# Tuning a minibinder against a pyrroline-5-carboxylate reductase domain

The target is the pyrroline-5-carboxylate reductase catalytic N-terminal domain-containing protein from the Terrabacteria group.

Target sequence: MKIGILGAGHIGQALARLLAEAGHDVGLSNSRGPETLQDLTERLGHGIRAYSSEDAARFGELVIETVPFGHYNDLPTAQLNGKIVIDTANYYPERDGQIDLGGLSESAFMARHLGGARVVKAFNAIQAAHLESQGDVSQPLEERRAIPIASDDDEAKAVVSRLIEEIGFAPVDNGNLEQSKTQQPGTPIYGREATAAKARELLGLH

Starting binder: DLLEKKLEKFEEEFEKMLEVLEKYIEKQFEYFKKNPDDDPEEMIKALVDGAVIIVQDFVDDVMDMDPNQ

All structures and binding effects here are predictions from evaluating modelled interfaces, not measurements.

## Step 1: What does Lys16Leu/Asp49Gln do?

Lys16, in the binder's first helix, rests against target Glu94. Asp49, in its second helix, hydrogen-bonds to target Gln127 and sits near the like-charged Glu193.

Result: The pair is predicted to be deleterious, so the starting binder remains the working design. Gln49 trades the Gln127 bond for one to Glu193, Leu16 only grazes Glu94, and binder Lys45 loses its salt bridge to Glu193. These losses may outweigh the relief of charge repulsion.

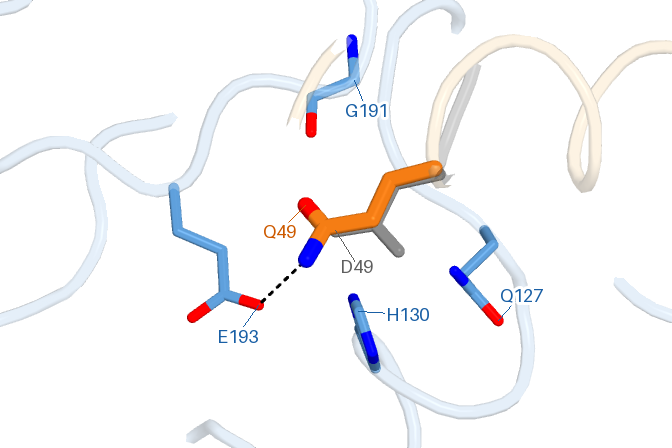
Asp49Gln beside target Gln127, His130, Gly191 and Glu193, with the old side chain gray, the new one orange and target residues blue. The close-ups each come from a single predicted structure, whose polar contacts are dashed; only those that persist from model to model count as bonds in the text.

## Step 2: How does Tyr24His/Asp57Glu fare?

Binder Tyr24, in the first helix, lies against target Gly186 and Tyr190. Asp57, in the second, hydrogen-bonds to target Asn90 and Tyr92.

Result: The modelled interaction gets stronger, and this becomes the working design. Glu57 keeps those hydrogen bonds and adds a salt bridge to target Arg95, while His24 retains only Tyr190. Glutamate's longer reach is a plausible explanation, though neither replacement is tested alone.

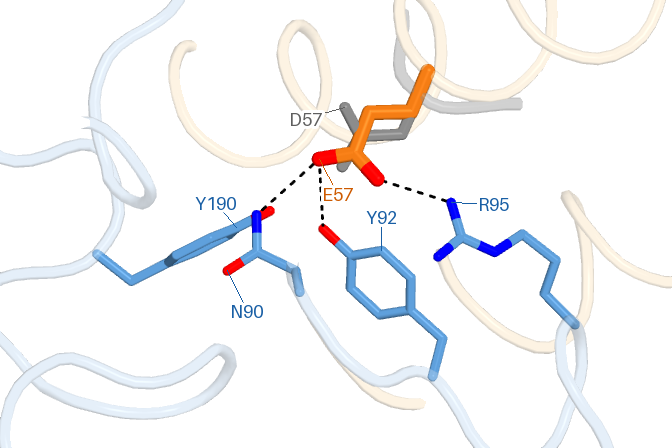
Asp57Glu with target Asn90, Tyr92, Arg95 and Tyr190.

## Step 3: What comes of Gln28Lys/Ala46Thr?

From the binder's first helix, Gln28 hydrogen-bonds to the backbone of target Thr187. From the second, Ala46 touches target Arg192.

Result: The change is predicted to be neutral and is not kept. Lys28 also reaches the Tyr190 backbone and Thr46 adds contact with Gly191, but binder Asp38 loses its salt bridge to target Lys198. Gains and losses may cancel.

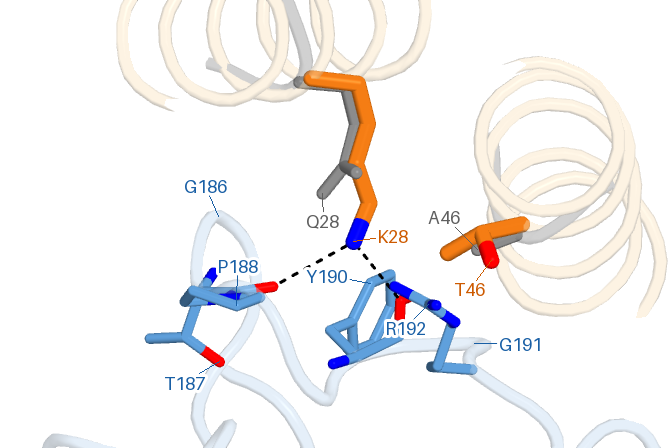
Ala46Thr and Gln28Lys along target Gly186, Thr187, Pro188, Tyr190, Gly191 and Arg192.

## Step 4: What about Val20Gln/Pro36Lys/Gln56Glu/Asp64Asn?

Binder Val20 sits against target Tyr92 and Glu94, while the loop residue Pro36 has no lasting partner. In the second helix, Gln56 hydrogen-bonds to target His10, and Asp64 engages target Ser31 and Arg32.

Result: The calculation disfavors this set, and it is dropped. Glu56 moves to the backbone of target Ala128 and Ala129, and Lys36 stays free. Gln20 loses Glu94, while uncharged Asn64 can hydrogen-bond to Arg32 but cannot form the former salt bridge. Either loss could contribute.

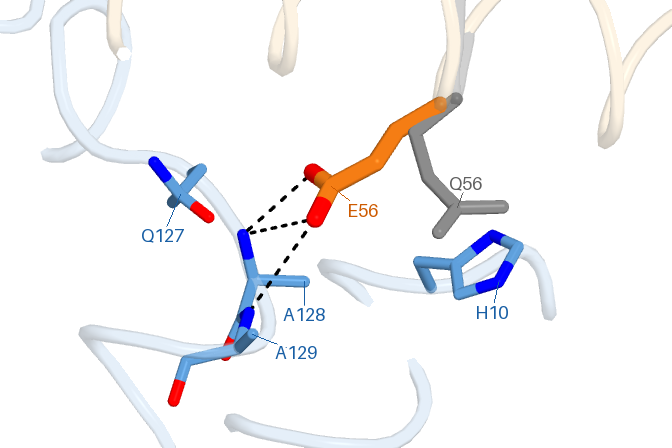
Gln56Glu near target His10, Gln127, Ala128 and Ala129.

## Step 5: Where does Lys16Ala/Gln28Lys/Asp49Asn/Gln56Glu lead?

Binder Lys16 now leans on target Arg95, and Gln28 bonds to the Thr187 backbone. Binder Asp49 bonds to target Gln127 close to Glu193, and Gln56 to His10.

Result: The combination is predicted to boost binding and becomes the working design. Asn49 keeps the Gln127 bond and adds bonds to Glu193 and the Gly191 backbone. Lys28 bonds to the backbone of Thr187, Pro188 and Tyr190, and Glu56 to that of Ala128. Ala16 makes little contact, and binder Asp61 gains a salt bridge to Arg95. An amide in place of an acid beside Glu193 makes chemical sense, but the credit cannot be divided.

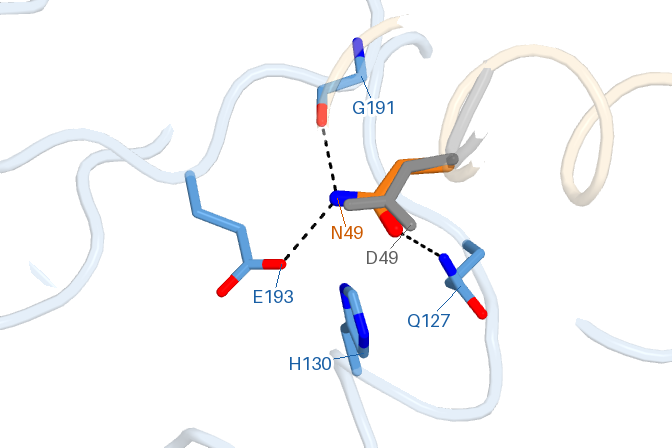
Asp49Asn among target Gln127, His130, Gly191 and Glu193.

## Step 6: What happens with Ala16Lys/Asn49Asp/Val52Gly/Pro67Leu?

Binder Ala16 skims target Glu94 and Arg95, Asn49 bonds to Gln127, Gly191 and Glu193, and Val52 rests on Gln127. Pro67, in the binder's tail, has no stable contact.

Result: The calculation finds little difference, and the working design stands. Asp49 again faces Glu193 with a like charge, Gly52 nearly loses Gln127, and Leu67 remains unengaged. Fuller contact from Lys16 may compensate, or Asn49 may matter less than its bonds suggest.

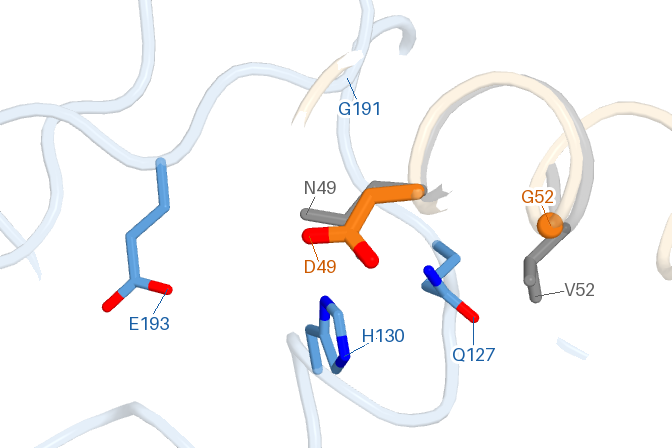
Asn49Asp and Val52Gly with target Gln127, His130, Gly191 and Glu193.

## Step 7: What is the effect of Glu19Tyr/Glu42Asp/Glu57Tyr/Asp61Trp?

Binder Glu19 touches target Glu94, and Glu42 brushes Arg192 and Glu193. Binder Glu57 and Asp61 both form salt bridges to target Arg95, with Glu57 also bonding to Asn90 and Tyr92.

Result: The modelled interaction gets much weaker, and the set is discarded. Tyr19 stays on Glu94, Asp42 pairs with Arg192, and both Tyr57 and Trp61 reach target Pro68. However, the Arg95 salt bridges and the bonds to Asn90 and Tyr92 vanish. Aromatic bulk seems a poor substitute for acids at this polar patch.

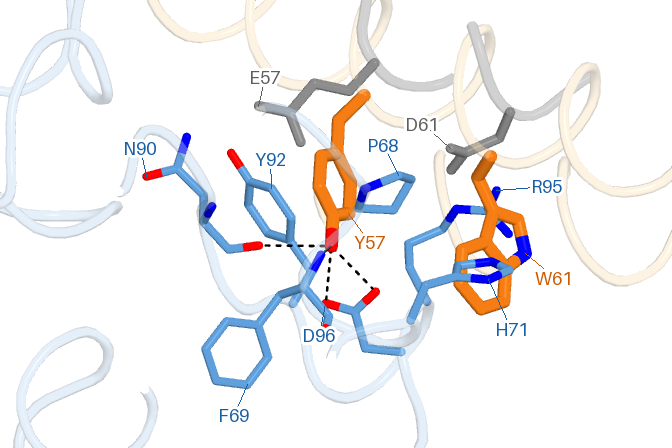
Glu57Tyr and Asp61Trp with target Pro68, Phe69, His71, Asn90, Tyr92, Arg95 and Asp96.

## Step 8: How does Ala46Met/Ile53Pro compare?

Binder Ala46 touches target Arg192. Ile53, midway along the second helix, nestles against target Ala125, Ile126, Gln127 and Tyr190.

Result: This variant is far inferior by the score and is set aside. Met46 still meets Arg192, but Pro53 keeps only Gln127. Proline probably costs hydrophobic contact, and it may also distort the helix because it lacks a backbone NH.

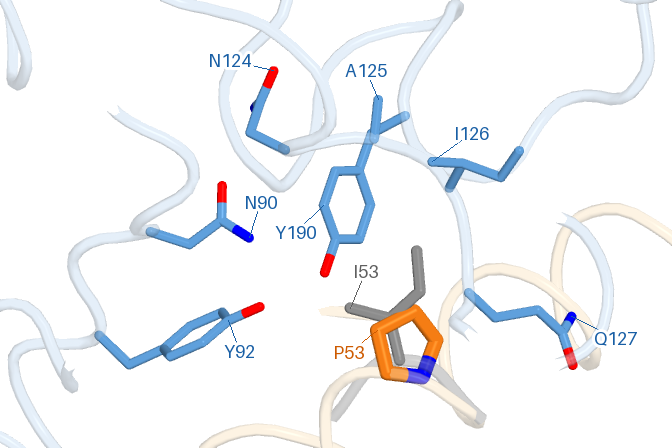
Ile53Pro with target Asn90, Tyr92, Asn124, Ala125, Ile126, Gln127 and Tyr190.

## Step 9: What follows from Lys28Leu/Lys45Met/Ala46Arg/Glu56Asp?

Binder Lys28 bonds to the target loop around Pro188, Lys45 grazes Glu193, and Ala46 touches Arg192. Binder Glu56 contacts target His10 and Gln127 and bonds to the Ala128 backbone.

Result: The set is predicted to diminish binding sharply and is not adopted. Leu28 and Met45 make no lasting contact, and Asp56 scarcely reaches the target. Arg46 turns toward Gly186 and Pro188, and binder Asp38 loses its salt bridge to Arg192. Leucine's inability to hydrogen-bond to the loop is one likely cost.

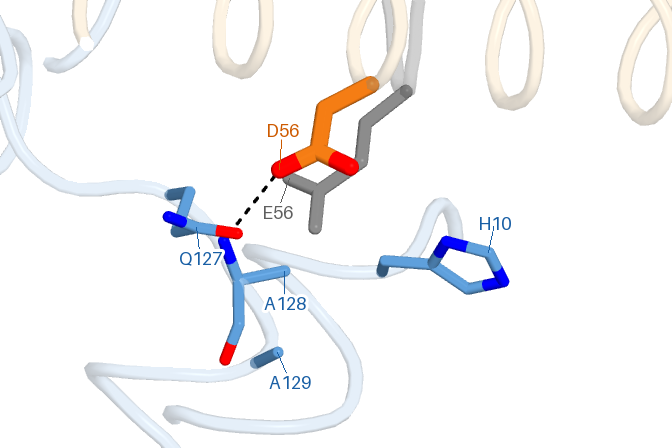
Glu56Asp beside target His10, Gln127, Ala128 and Ala129.

## Step 10: What does Ala16Gly/Val20Ile/Lys45Met/Glu56Asp change?

Binder Ala16 and Lys45 make only glancing contacts. Val20 lies against target Tyr92 and Glu94, and Glu56 spans target His10, Gln127 and Ala128.

Result: The effect is predicted to be neutral, so nothing is carried forward. Gly16 and Met45 remain marginal, Ile20 keeps valine's partners, and Asp56 touches only His10. Because Lys45Met and Glu56Asp are tolerated here, the drop in step 9 more likely involves Leu28 or Arg46.

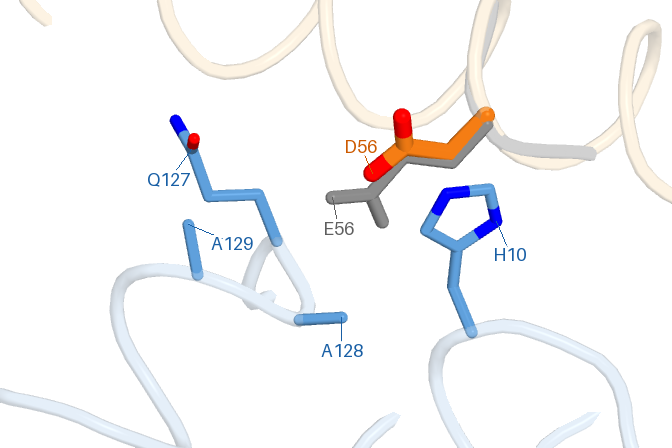
Glu56Asp with target His10, Gln127, Ala128 and Ala129.

## Step 11: How does Lys27Asn/Ile54Trp turn out?

Lys27, in the binder's first helix, lies along target Gly186. Ile54, in the second, touches target Tyr92.

Result: The pair is disfavored by the calculation and left behind. Asn27 bonds to the Gly186 backbone and Trp54 still meets Tyr92, but binder His24 and Lys28 both lose target Tyr190. The large indole may be displacing its neighbors.

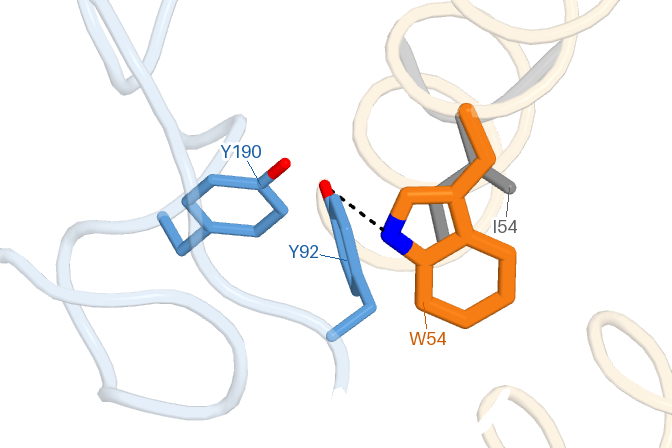
Ile54Trp with target Tyr92 and Tyr190.

## Step 12: What about Tyr31Ser/Asn49His/Gly50Phe/Glu56Tyr?

Binder Tyr31 rests on target Pro188 and Leu202, and Gly50 skims Tyr190 and Gly191. Binder Asn49 and Glu56 hydrogen-bond around target Gln127 and Ala128.

Result: The set is predicted to be strongly deleterious and is dropped. The model cannot place this binder reliably, so its contacts are unknown. Crowding from the larger side chains on the second helix is one possibility.

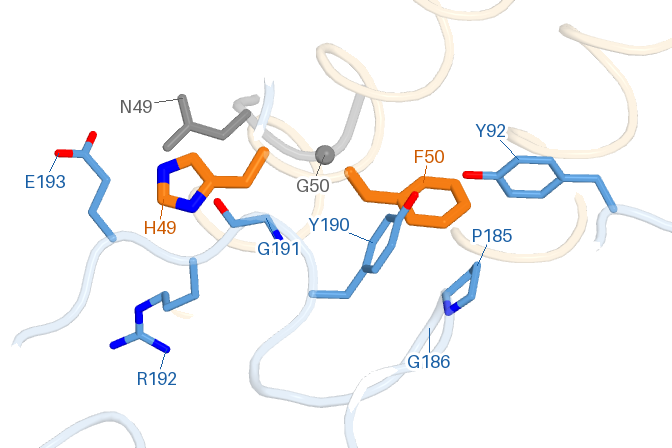
Asn49His and Gly50Phe with target Tyr92, Pro185, Gly186, Tyr190, Gly191, Arg192 and Glu193.

## Step 13: What comes of Lys28Pro/Asn49Leu/Ile53Ala/Glu56Gln?

Binder Lys28, Asn49 and Glu56 all hydrogen-bond to the target backbone, while Ile53 sits against target Ala125, Ile126, Gln127 and Tyr190.

Result: The calculation heavily disfavors this variant, and the working design stays. No dependable binding arrangement emerges. Chemically, Pro28 could disrupt the first helix, Leu49 has no polar side chain and Ala53 offers less hydrophobic surface, but their effects cannot be separated.

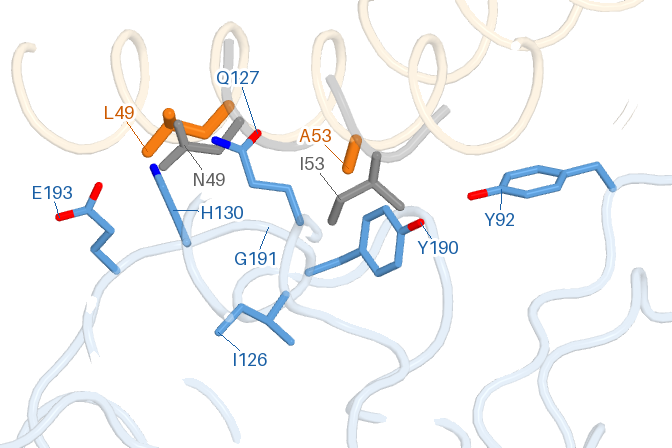
Ile53Ala and Asn49Leu with target Tyr92, Ile126, Gln127, His130, Tyr190, Gly191 and Glu193.

## Step 14: How does Ala16Leu/Tyr31Phe/Gly50Tyr/Glu56Met fare?

Binder Ala16 and Gly50 only brush the target. Tyr31 touches target Pro188 and Leu202, and Glu56 bonds to the Ala128 backbone.

Result: The modelled interaction weakens greatly, and the set is rejected. Leu16 stays marginal, Phe31 loses Leu202, and Met56 retains only His10. Tyr50 reaches target Pro185, Gly186 and Tyr190, while binder His24 and Lys27 lose their hold on that loop. Together with step 12, this suggests position 50 has little room for a ring.

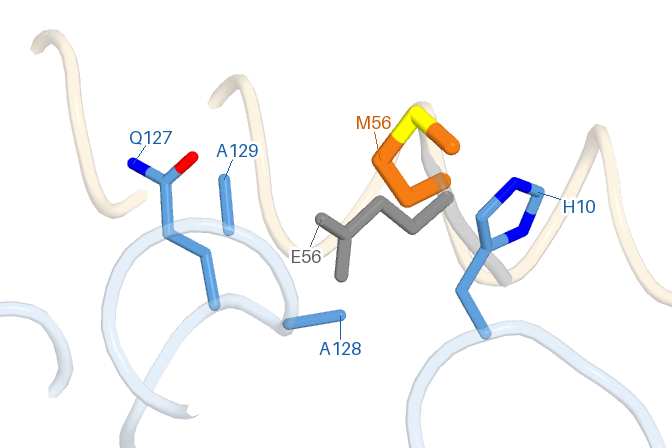
Glu56Met near target His10, Gln127, Ala128 and Ala129.

## Step 15: What happens with Lys45Arg/Val52Ile/Glu56Ala/Glu57Gln?

Binder Lys45 grazes target Glu193, Val52 touches Gln127, and Glu56 bonds to the Ala128 backbone. Binder Glu57 engages target Asn90, Tyr92 and Arg95.

Result: The variant is markedly inferior by the score and is not kept. Its position on the target is too uncertain to read contacts from. Gln57 lacks the charge to pair with Arg95, which would fit step 7, although Ala56 or the other replacements may contribute.

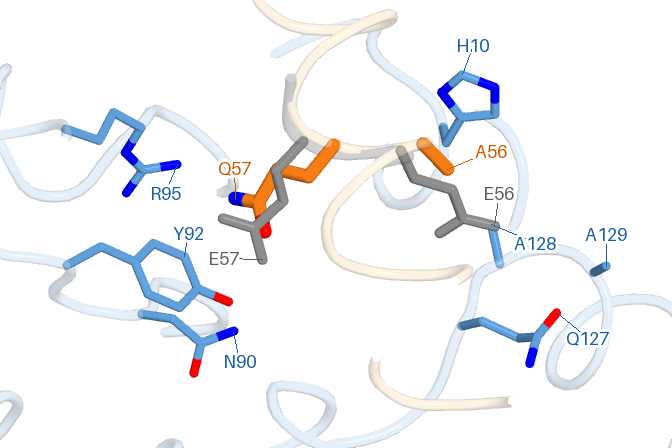
Glu57Gln and Glu56Ala, laid onto the earlier design's pose, with target His10, Asn90, Tyr92, Arg95, Gln127, Ala128 and Ala129.

## Step 16: What does Ala16Lys/Lys27Glu do?

In the binder's first helix, Ala16 skims target Glu94 and Arg95, and Lys27 lies along target Gly186.

Result: Predicted binding is essentially unchanged, as is the working design. Lys16 contacts Glu94 and Arg95 more fully, Glu27 still touches Gly186, and binder Lys28 loses its Pro188 bond. Charge at these positions appears to matter little.

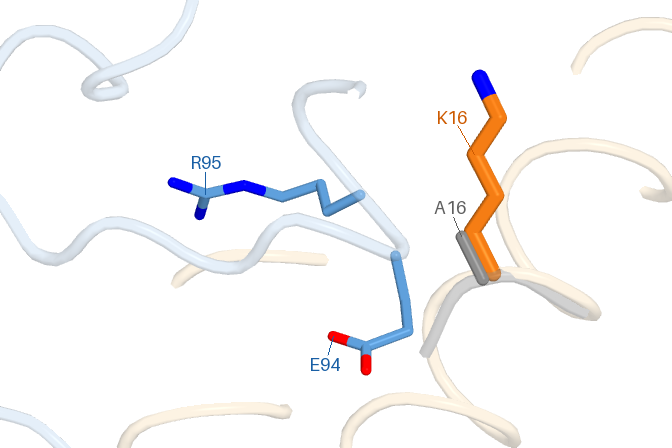
Ala16Lys with target Glu94 and Arg95.

## The final design

The best design comes from step 5 and carries Lys16Ala/Tyr24His/Gln28Lys/Asp49Asn/Gln56Glu/Asp57Glu. It is far superior to the start by the score, and its interface is predicted with confidence.

Final binder: DLLEKKLEKFEEEFEAMLEVLEKHIEKKFEYFKKNPDDDPEEMIKALVNGAVIIVEEFVDDVMDMDPNQ

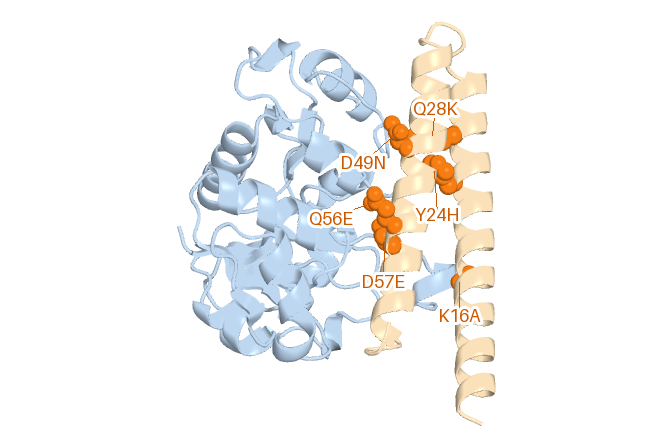
The final complex, with the target pale blue, the binder pale orange and side chains that differ from the start shown as orange spheres.

## What this target wants

Every step combines replacements, so preferences at single positions are inferences. On the binder's second helix, the predictions favor hydrophobic Ile53 against target Ala125, Ile126 and Tyr190, and acids at 57 and 61 facing target Arg95. Binder Asp60 bonds to target His10 and Asp38 pairs with Arg192 and Lys198, though neither is varied. Binder Asp64 pairs with target Arg32.

The favored design also has a hydrogen-bond donor at binder position 28 for the target's backbone around Pro188, and short polar or acidic side chains at 49 and 56. Asn49 and Glu56 make the richest contacts, but aspartate is tolerated at either. Binder positions 16 and 45 look permissive.

The predictions disfavor variants with proline inside the helices, a smaller residue at 53, aromatic bulk at 50, 54, 57 or 61, or no negative charge at 57.